Mutations in a minibinder designed against a Tumebacillus DUF4178 domain-containing protein

Target sequence: MSVFDRIKNIWKANQNEGTQVVQRTLTNLQIGDIVSYDLEDYKVVGITTYRSGGQVKTGYVLSGPKNGYLMVEQKESIRAFLYETLDARLENPEEINHEMIYDDESYFEAARGEATVNVQGASAFNHYDIVYWWMHLSDDGKAMLFEWQSGEIIIRVGGKVKPSEVMILPGSE

Starting binder sequence: MRVYAHLARDGDKVTFLQRSEEAALRALIAFLRENYGIDIDADSFEELERQAARRGFRLVLRRRR

Here is the predicted structure of the unmutated complex.
Amino acid sequence: MSVFDRIKNIWKANQNEGTQVVQRTLTNLQIGDIVSYDLEDYKVVGITTYRSGGQVKTGYVLSGPKNGYLMVEQKESIRAFLYETLDARLENPEEINHEMIYDDESYFEAARGEATVNVQGASAFNHYDIVYWWMHLSDDGKAMLFEWQSGEIIIRVGGKVKPSEVMILPGSE
Amino acid sequence: MRVYAHLARDGDKVTFLQRSEEAALRALIAFLRENYGIDIDADSFEELERQAARRGFRLVLRRRR
Repeated sequence: MSVFDRIKNIWKANQNEGTQVVQRTLTNLQIGDIVSYDLEDYKVVGITTYRSGGQVKTGYVLSGPKNGYLMVEQKESIRAFLYETLDARLENPEEINHEMIYDDESYFEAARGEATVNVQGASAFNHYDIVYWWMHLSDDGKAMLFEWQSGEIIIRVGGKVKPSEVMILPGSE
Repeated sequence: MRVYAHLARDGDKVTFLQRSEEAALRALIAFLRENYGIDIDADSFEELERQAARRGFRLVLRRRR
């Protein structure tokens, strides 16, 4: 029995010992997974699950070329928004107006709400607490997301992405 | 550096998030021209604030440190 035969047998045994592997989609990313979009690679370093009235959204903190945040919701199909989290913060909710202007573009409030969050890994939020959120949209489909628990308000800017354009490379373990 | 600028008239409020005071000045001037048809030639926020006030606008500039 050659060394190559032993290595091949180990590979086959490991494959046969696996339980059913859950296919990765944007709704079940894990910390350590790689996400690629628009020729940029990000590593999932945090997962925030938002729950409100039976609705579930998942936010992924992405480590990469930018401070990324991927927000995903499963409806009839997967809806996904990819944001950059700004270094800037708002100080109080009264600064969130119906119209917000960022980088010379107007964003108008489209929705607001609150959710209880569960957190794994990196996060700006306290586990089991409420996050208040506001979503503003521009005429060309860009989005601003404001999020607040207490203290300063997080500002995220980005837009809708096609789930099929987001490549997933599952991490080891 | 981030700069907040607030513009208000008769209960309508808009918040601007800009990279600098110069960017905020330009954005406010452009906003007044495009949305209200008001042309103001100002080289400083103080001058812009004064001229806009004559037309009923309240402008506030804040810098983050």

All structures and effects described here were computed, not measured by experiment.

Round 1 introduced K13V and T15I into the binder's second strand. Lys13 had rested against target Asn97, while Thr15 hydrogen-bonded to Asn97 and the Glu95 and Ile101 backbones and touched Met100. The predicted binding verdict was unfavorable. No reliable complex emerged, possibly because isoleucine lacks threonine's hydroxyl, and the starting design remained the current lead.

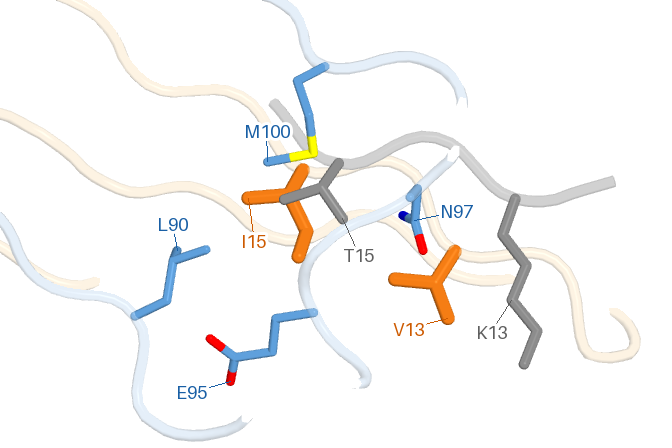
T15I and K13V near target Leu90, Glu95, Asn97 and Met100, with old side chains gray, new ones orange and target residues blue. Each close-up shows one of several predicted models, with close polar atoms joined by dashes; the text counts only contacts that most of the models share.

In round 2, F31V replaced a phenylalanine in the binder's first helix that lay against target Ile101. The modelled complex appeared less stable than the current lead. Its arrangement was uncertain; valine may be too short to cover Ile101.

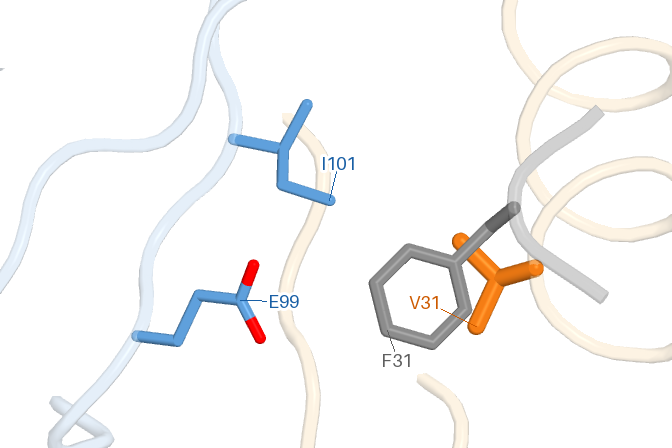
F31V near target Glu99 and Ile101.

Round 3 paired Y4F with F31Y. Tyr4, in the binder's first strand, had contacted target Arg89 and Leu90 and hydrogen-bonded to their backbones; Phe31 touched Ile101. The pair greatly improved predicted binding and became the current lead. Phe4 nestled among target Ala88, Arg89, Leu90 and Ile155, while Tyr31 kept Ile101 and hydrogen-bonded to Glu99. Binder Leu17 and Gln18 gained hydrogen bonds to Asp103 and Asp104, respectively. Each ring plausibly suited its surroundings better, although their contributions were not separated.

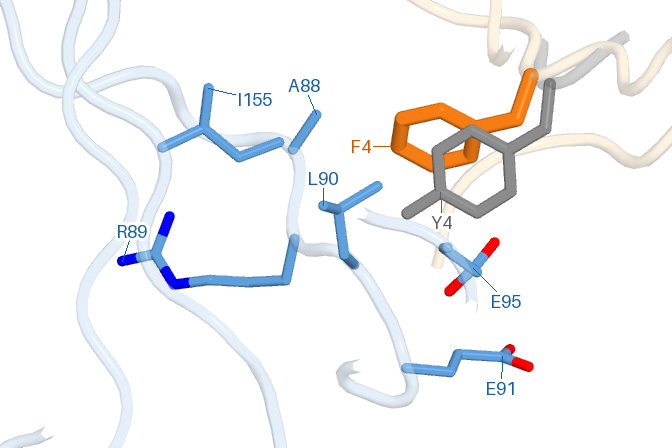
Y4F near target Ala88, Arg89, Leu90 and Ile155.

Round 4 tested A27S at a binder helix position that grazed target Asp104. The computed verdict on binding was unfavorable. Ser27 hydrogen-bonded to Asp104, but binder Leu17 lost its backbone bond to Asp103, suggesting that the new interaction disturbed the strand pairing.

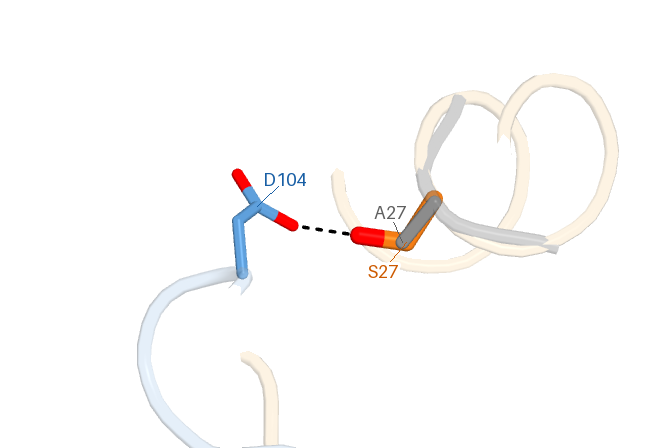
A27S beside target Asp104.

Round 5 combined F4Y and K13A. Binder Phe4 had contacted target Ala88, Arg89, Leu90 and Ile155, and Lys13 had touched Asn97. With both mutations, the predicted complex appeared far less stable than the current lead. Tyr4 retained only Leu90, and Ala13 scarcely reached Asn97 or Glu99, so poorer packing at either site could have been responsible.

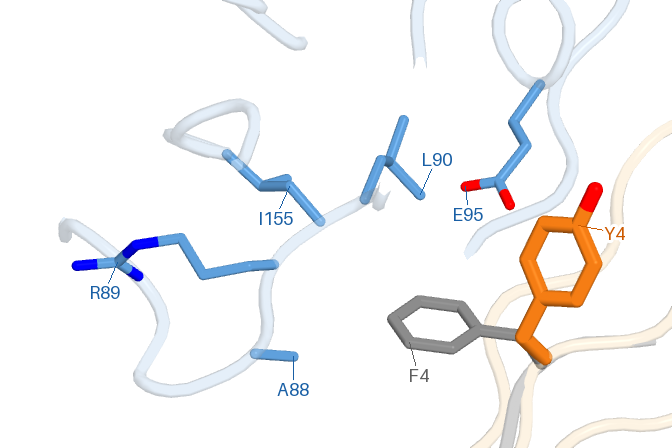
F4Y near target Ala88, Arg89, Leu90 and Ile155.

Round 6 made H6F and S44D. His6, in the binder's first strand, had hydrogen-bonded to and rested against target Glu95; loop residue Ser44 had no lasting target contact. The pair severely impaired predicted binding. Phe6 only brushed Asn97, Asp44 stayed off the interface, and binder Tyr31 stopped packing against Glu99. The lost contacts may have mattered, as may added negative charge near an acidic target.

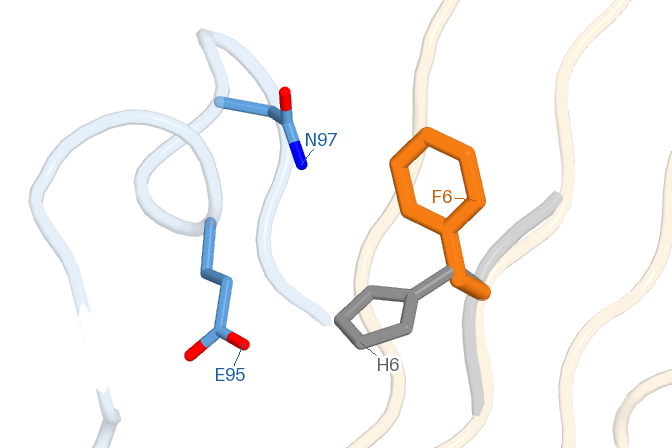
H6F near target Glu95 and Asn97.

Round 7 introduced M1R and T15N. The binder's Met1 had lain against target Tyr102 and Asp103, and Thr15 bonded to Glu95, Asn97 and Ile101. The predicted verdict was strongly unfavorable. No dependable binding mode was found. Although polar, asparagine lacks the branching near the backbone that suits threonine to a strand, which may have contributed.

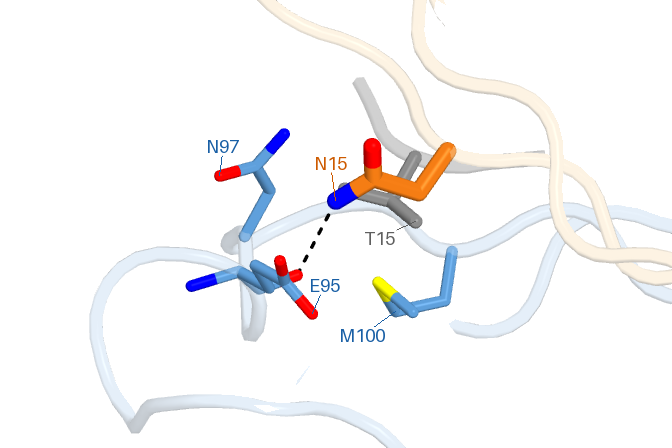
T15N near target Glu95, Asn97 and Met100.

In round 8, M1L and T15V altered the same binder residues, Met1 beside target Tyr102 and Asp103, and Thr15 beside Glu95 and Asn97. The modelled complex appeared much less stable than the current lead. Leu1 contacted Leu86, Ala88 and Tyr102. Val15 paired with the Glu99 and Ile101 backbones but lost the hydrogen bonds to Glu95 and Asn97. Because valine resembles threonine in shape, the hydroxyl seemed important, though position 15 was never changed alone.

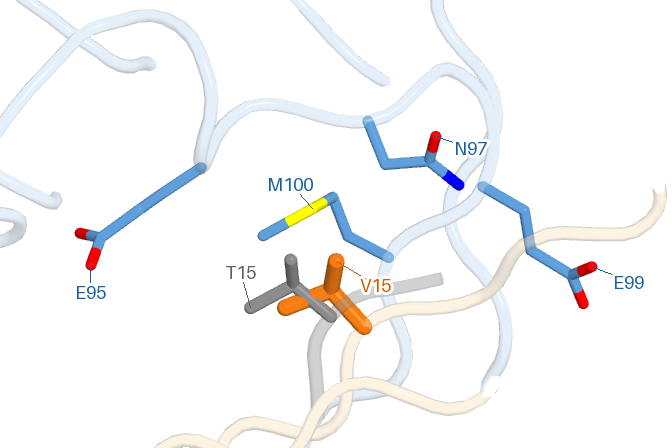
T15V near target Glu95, Asn97, Glu99 and Met100.

Round 9 tested L17I in the binder's second strand, where Leu17 paired with the backbones of target Ile101 and Asp103 and touched Tyr102 and Ile155. The mutation improved predicted binding and was carried into the current lead. Ile17 kept the pairing and the Tyr102 contact, while binder Arg2 replaced Met1 against Tyr102, hydrogen-bonded to it and reached Ala88. Isoleucine's preference for strands may have steadied this edge.

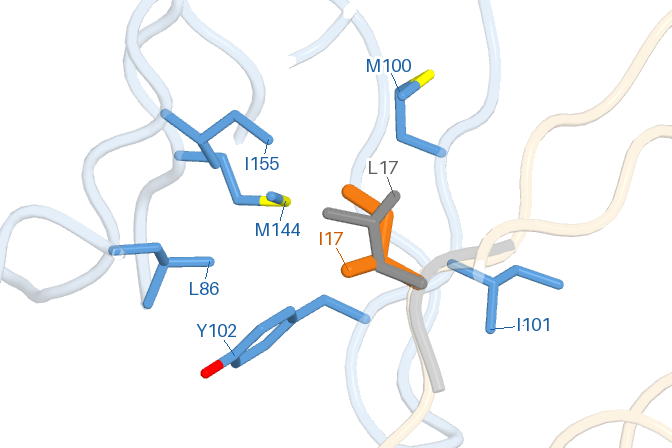
L17I near target Ile101, Tyr102 and Ile155.

In round 10, Q18N shortened a binder strand residue that hydrogen-bonded to target Asp104 and the Asp103 and Asp104 backbones. The verdict on predicted binding was unfavorable. Asn18 made no persistent contact, and binder Arg2 lost Tyr102 and Asp103. The amide probably needed glutamine's extra reach.

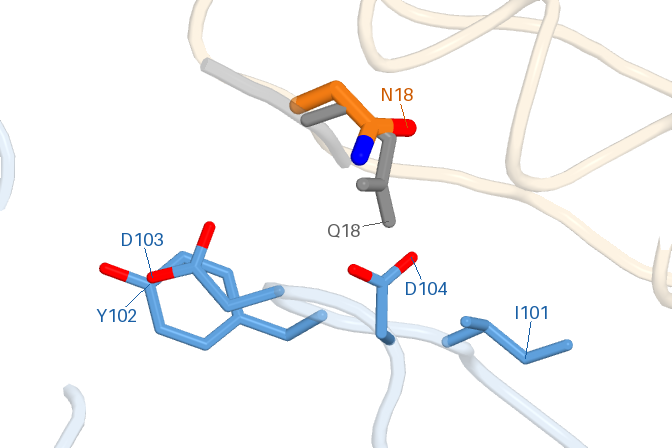
Q18N near target Asp103 and Asp104.

Round 11 tested R2A. Binder Arg2 had lain against target Ala88 and Tyr102, hydrogen-bonding to the latter, and formed a salt bridge with Asp103. The computed complex appeared less stable than the current lead. Ala2 merely skimmed Ala88, suggesting that both length and positive charge were useful here.

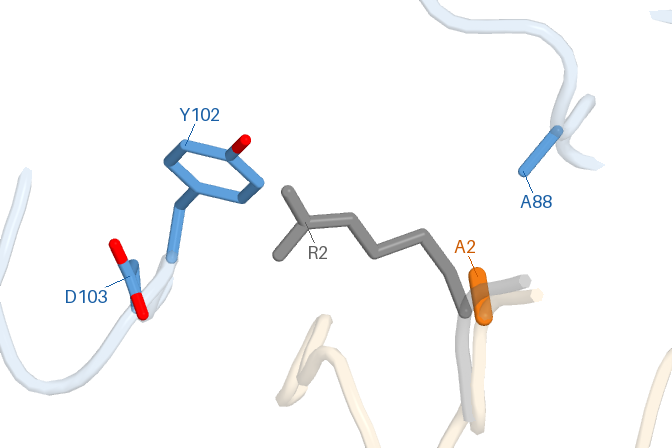
R2A near target Ala88, Tyr102 and Asp103.

Round 12 combined H6F with V60T. Binder His6 had hydrogen-bonded to target Glu95, whereas Val60, in the third strand, made no regular target contact. The pair improved predicted binding and became the current lead. Phe6 rested against Glu95 without a hydrogen bond, and Thr60 stayed off the interface. These contacts did not explain the gain, but the contrast with round 6 suggested that Phe6 depended on its accompanying mutations.

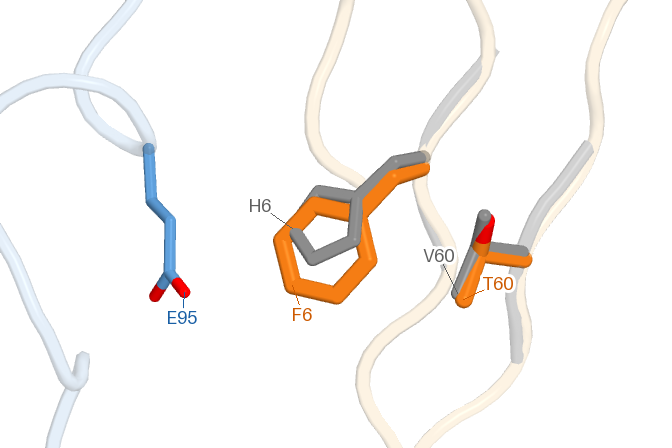
H6F and V60T, shown with target Glu95.

Round 13 made F6H and I17R. Binder Phe6 had touched target Glu95, and Ile17 paired with Ile101 and Asp103 and contacted Tyr102 and, in the current lead, Ile155. The predicted verdict was markedly unfavorable. The binder could not be placed reliably. Since earlier leads had accommodated His6, the likelier cause was arginine's charge in a hydrophobic site.

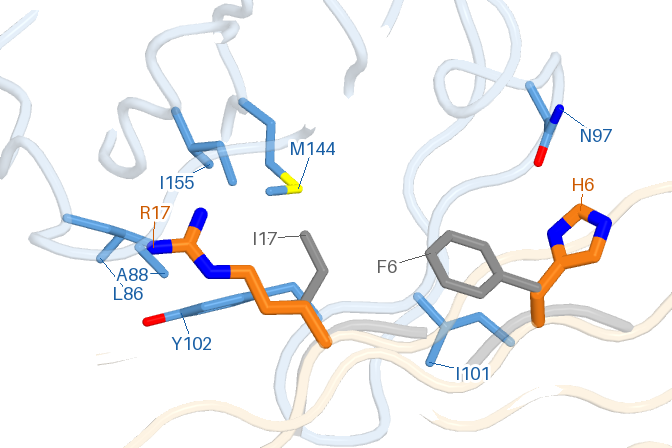
I17R and F6H overlaid on the earlier design's pose, near target Asn97, Tyr102 and Ile155.

Round 14 paired R2N with F6L. Binder Arg2 had engaged target Ala88, Tyr102 and Asp103, and Phe6 had lain against Glu95. The modelled complex appeared less stable than the current lead. Asn2 kept only Ala88, and Leu6 left Glu95 and hardly met Asn97. Both replacements may have been too small, and the salt bridge from position 2 was gone.

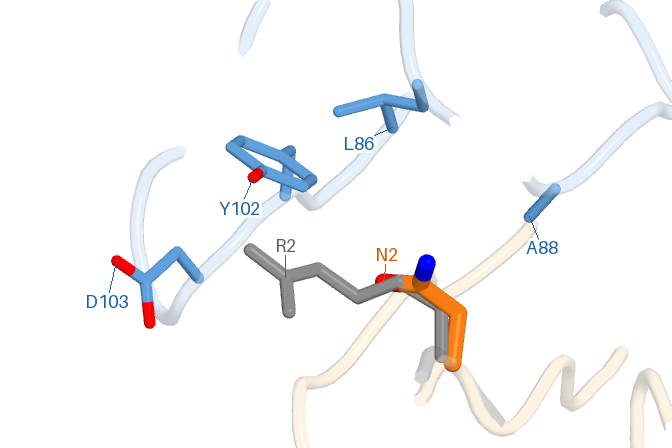
R2N near target Ala88, Tyr102 and Asp103.

Round 15 introduced I17R and R19E. Binder Ile17 had packed against target Tyr102 and Ile155, and loop residue Arg19 formed a salt bridge with Asp103. Together the mutations greatly impaired predicted binding. No trustworthy pose resulted. Arg17 again presumably fitted poorly, and Glu19 would be expected to repel Asp103.

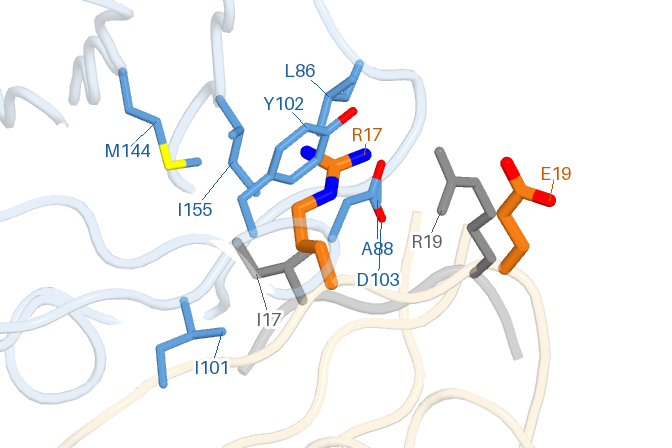
I17R and R19E overlaid on the earlier design's pose, near target Tyr102, Asp103 and Ile155.

Round 16 tested F16L and I17L in the binder's second strand, where Phe16 touched target Ile101 and Ile17 touched Tyr102 and Ile155. The computed binding verdict was strongly unfavorable. Both leucines preserved those contacts, but binder Arg2 lost its packing against Tyr102 and its salt bridge with Asp103, and Gln18 lost its bond to the Asp104 backbone. A subtle strand shift may have unsettled these nearby residues.

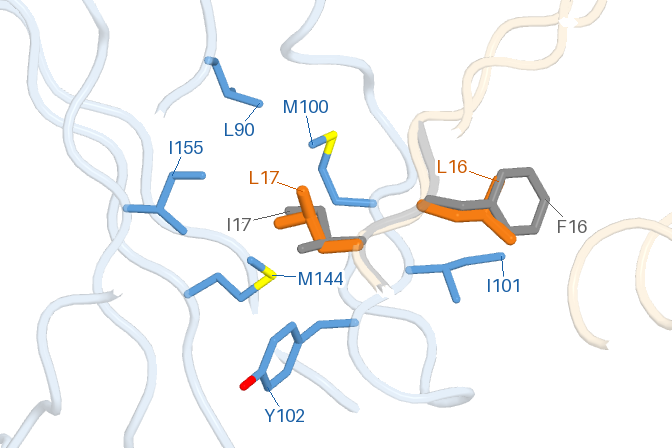
I17L and F16L near target Ile101, Tyr102 and Ile155.

Round 17 combined F4Y and A27Y. Binder Phe4 had sat among target Ala88, Arg89, Leu90 and Ile155, while Ala27 grazed Asp104. The predicted complex appeared far less stable than the current lead. Tyr4 hydrogen-bonded to the Arg89 backbone but lost Ala88 and Ile155. Tyr27 reached Ile101 and Asp104, while binder Gln18 lost its bond to the Asp104 backbone. Either the extra hydroxyl at position 4 or crowding at 27 could have been responsible.

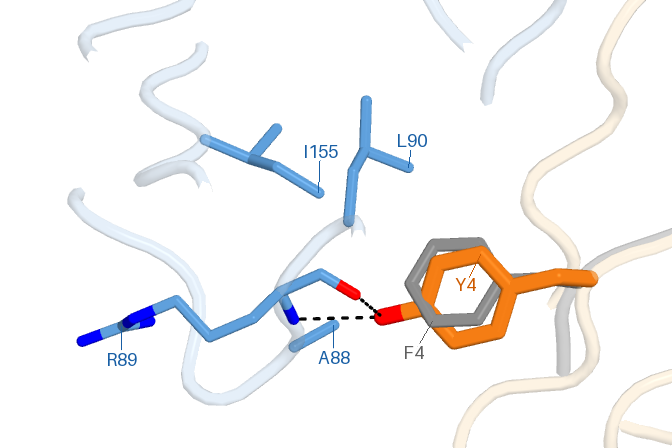
F4Y near target Ala88, Arg89, Leu90 and Ile155.

The best design overall came from round 12 and carried Y4F, H6F, L17I, F31Y and V60T. It had a confidently modelled interface and was predicted to bind far better than the starting design.

Final binder sequence: MRVFAFLARDGDKVTFIQRSEEAALRALIAYLRENYGIDIDADSFEELERQAARRGFRLTLRRRR

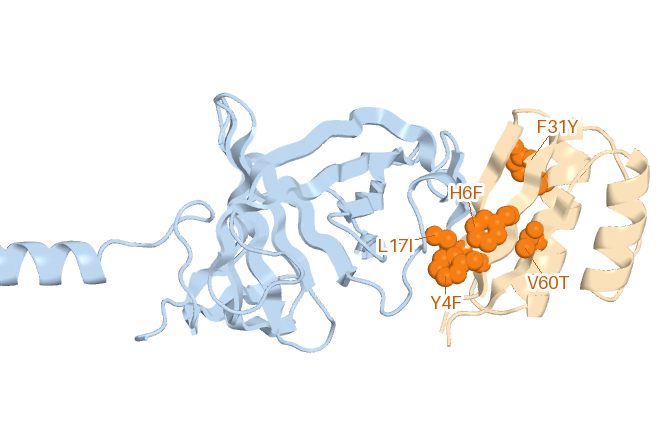
The final complex, with the target pale blue, the binder pale orange and side chains differing from the start as orange spheres.

Overall, the predictions favored a binder strand paired with target Ile101 and Asp103. Along it, they favored threonine at position 15 for hydrogen bonding near Glu95 and Asn97, phenylalanine at 16 against Ile101, branched hydrophobic isoleucine at 17 against Tyr102 and Ile155, and glutamine at 18 to reach Asp104. Around it, the preferred binder had nonpolar Phe4 beside target Leu90 and Ile155, Tyr31 spanning Glu99 and Ile101, and a small Ala27. Binder Arg2 and Arg19 complemented target Asp103, and Arg62 complemented Glu91 and Glu95. Phe6 was favored only in context, and several other preferences rested on paired mutations. The predictions argued against charge at binder position 17, an acid at 19, tyrosine at 4, replacing Thr15, enlarging Ala27, and shortening the side chains at 2, 18 or 31.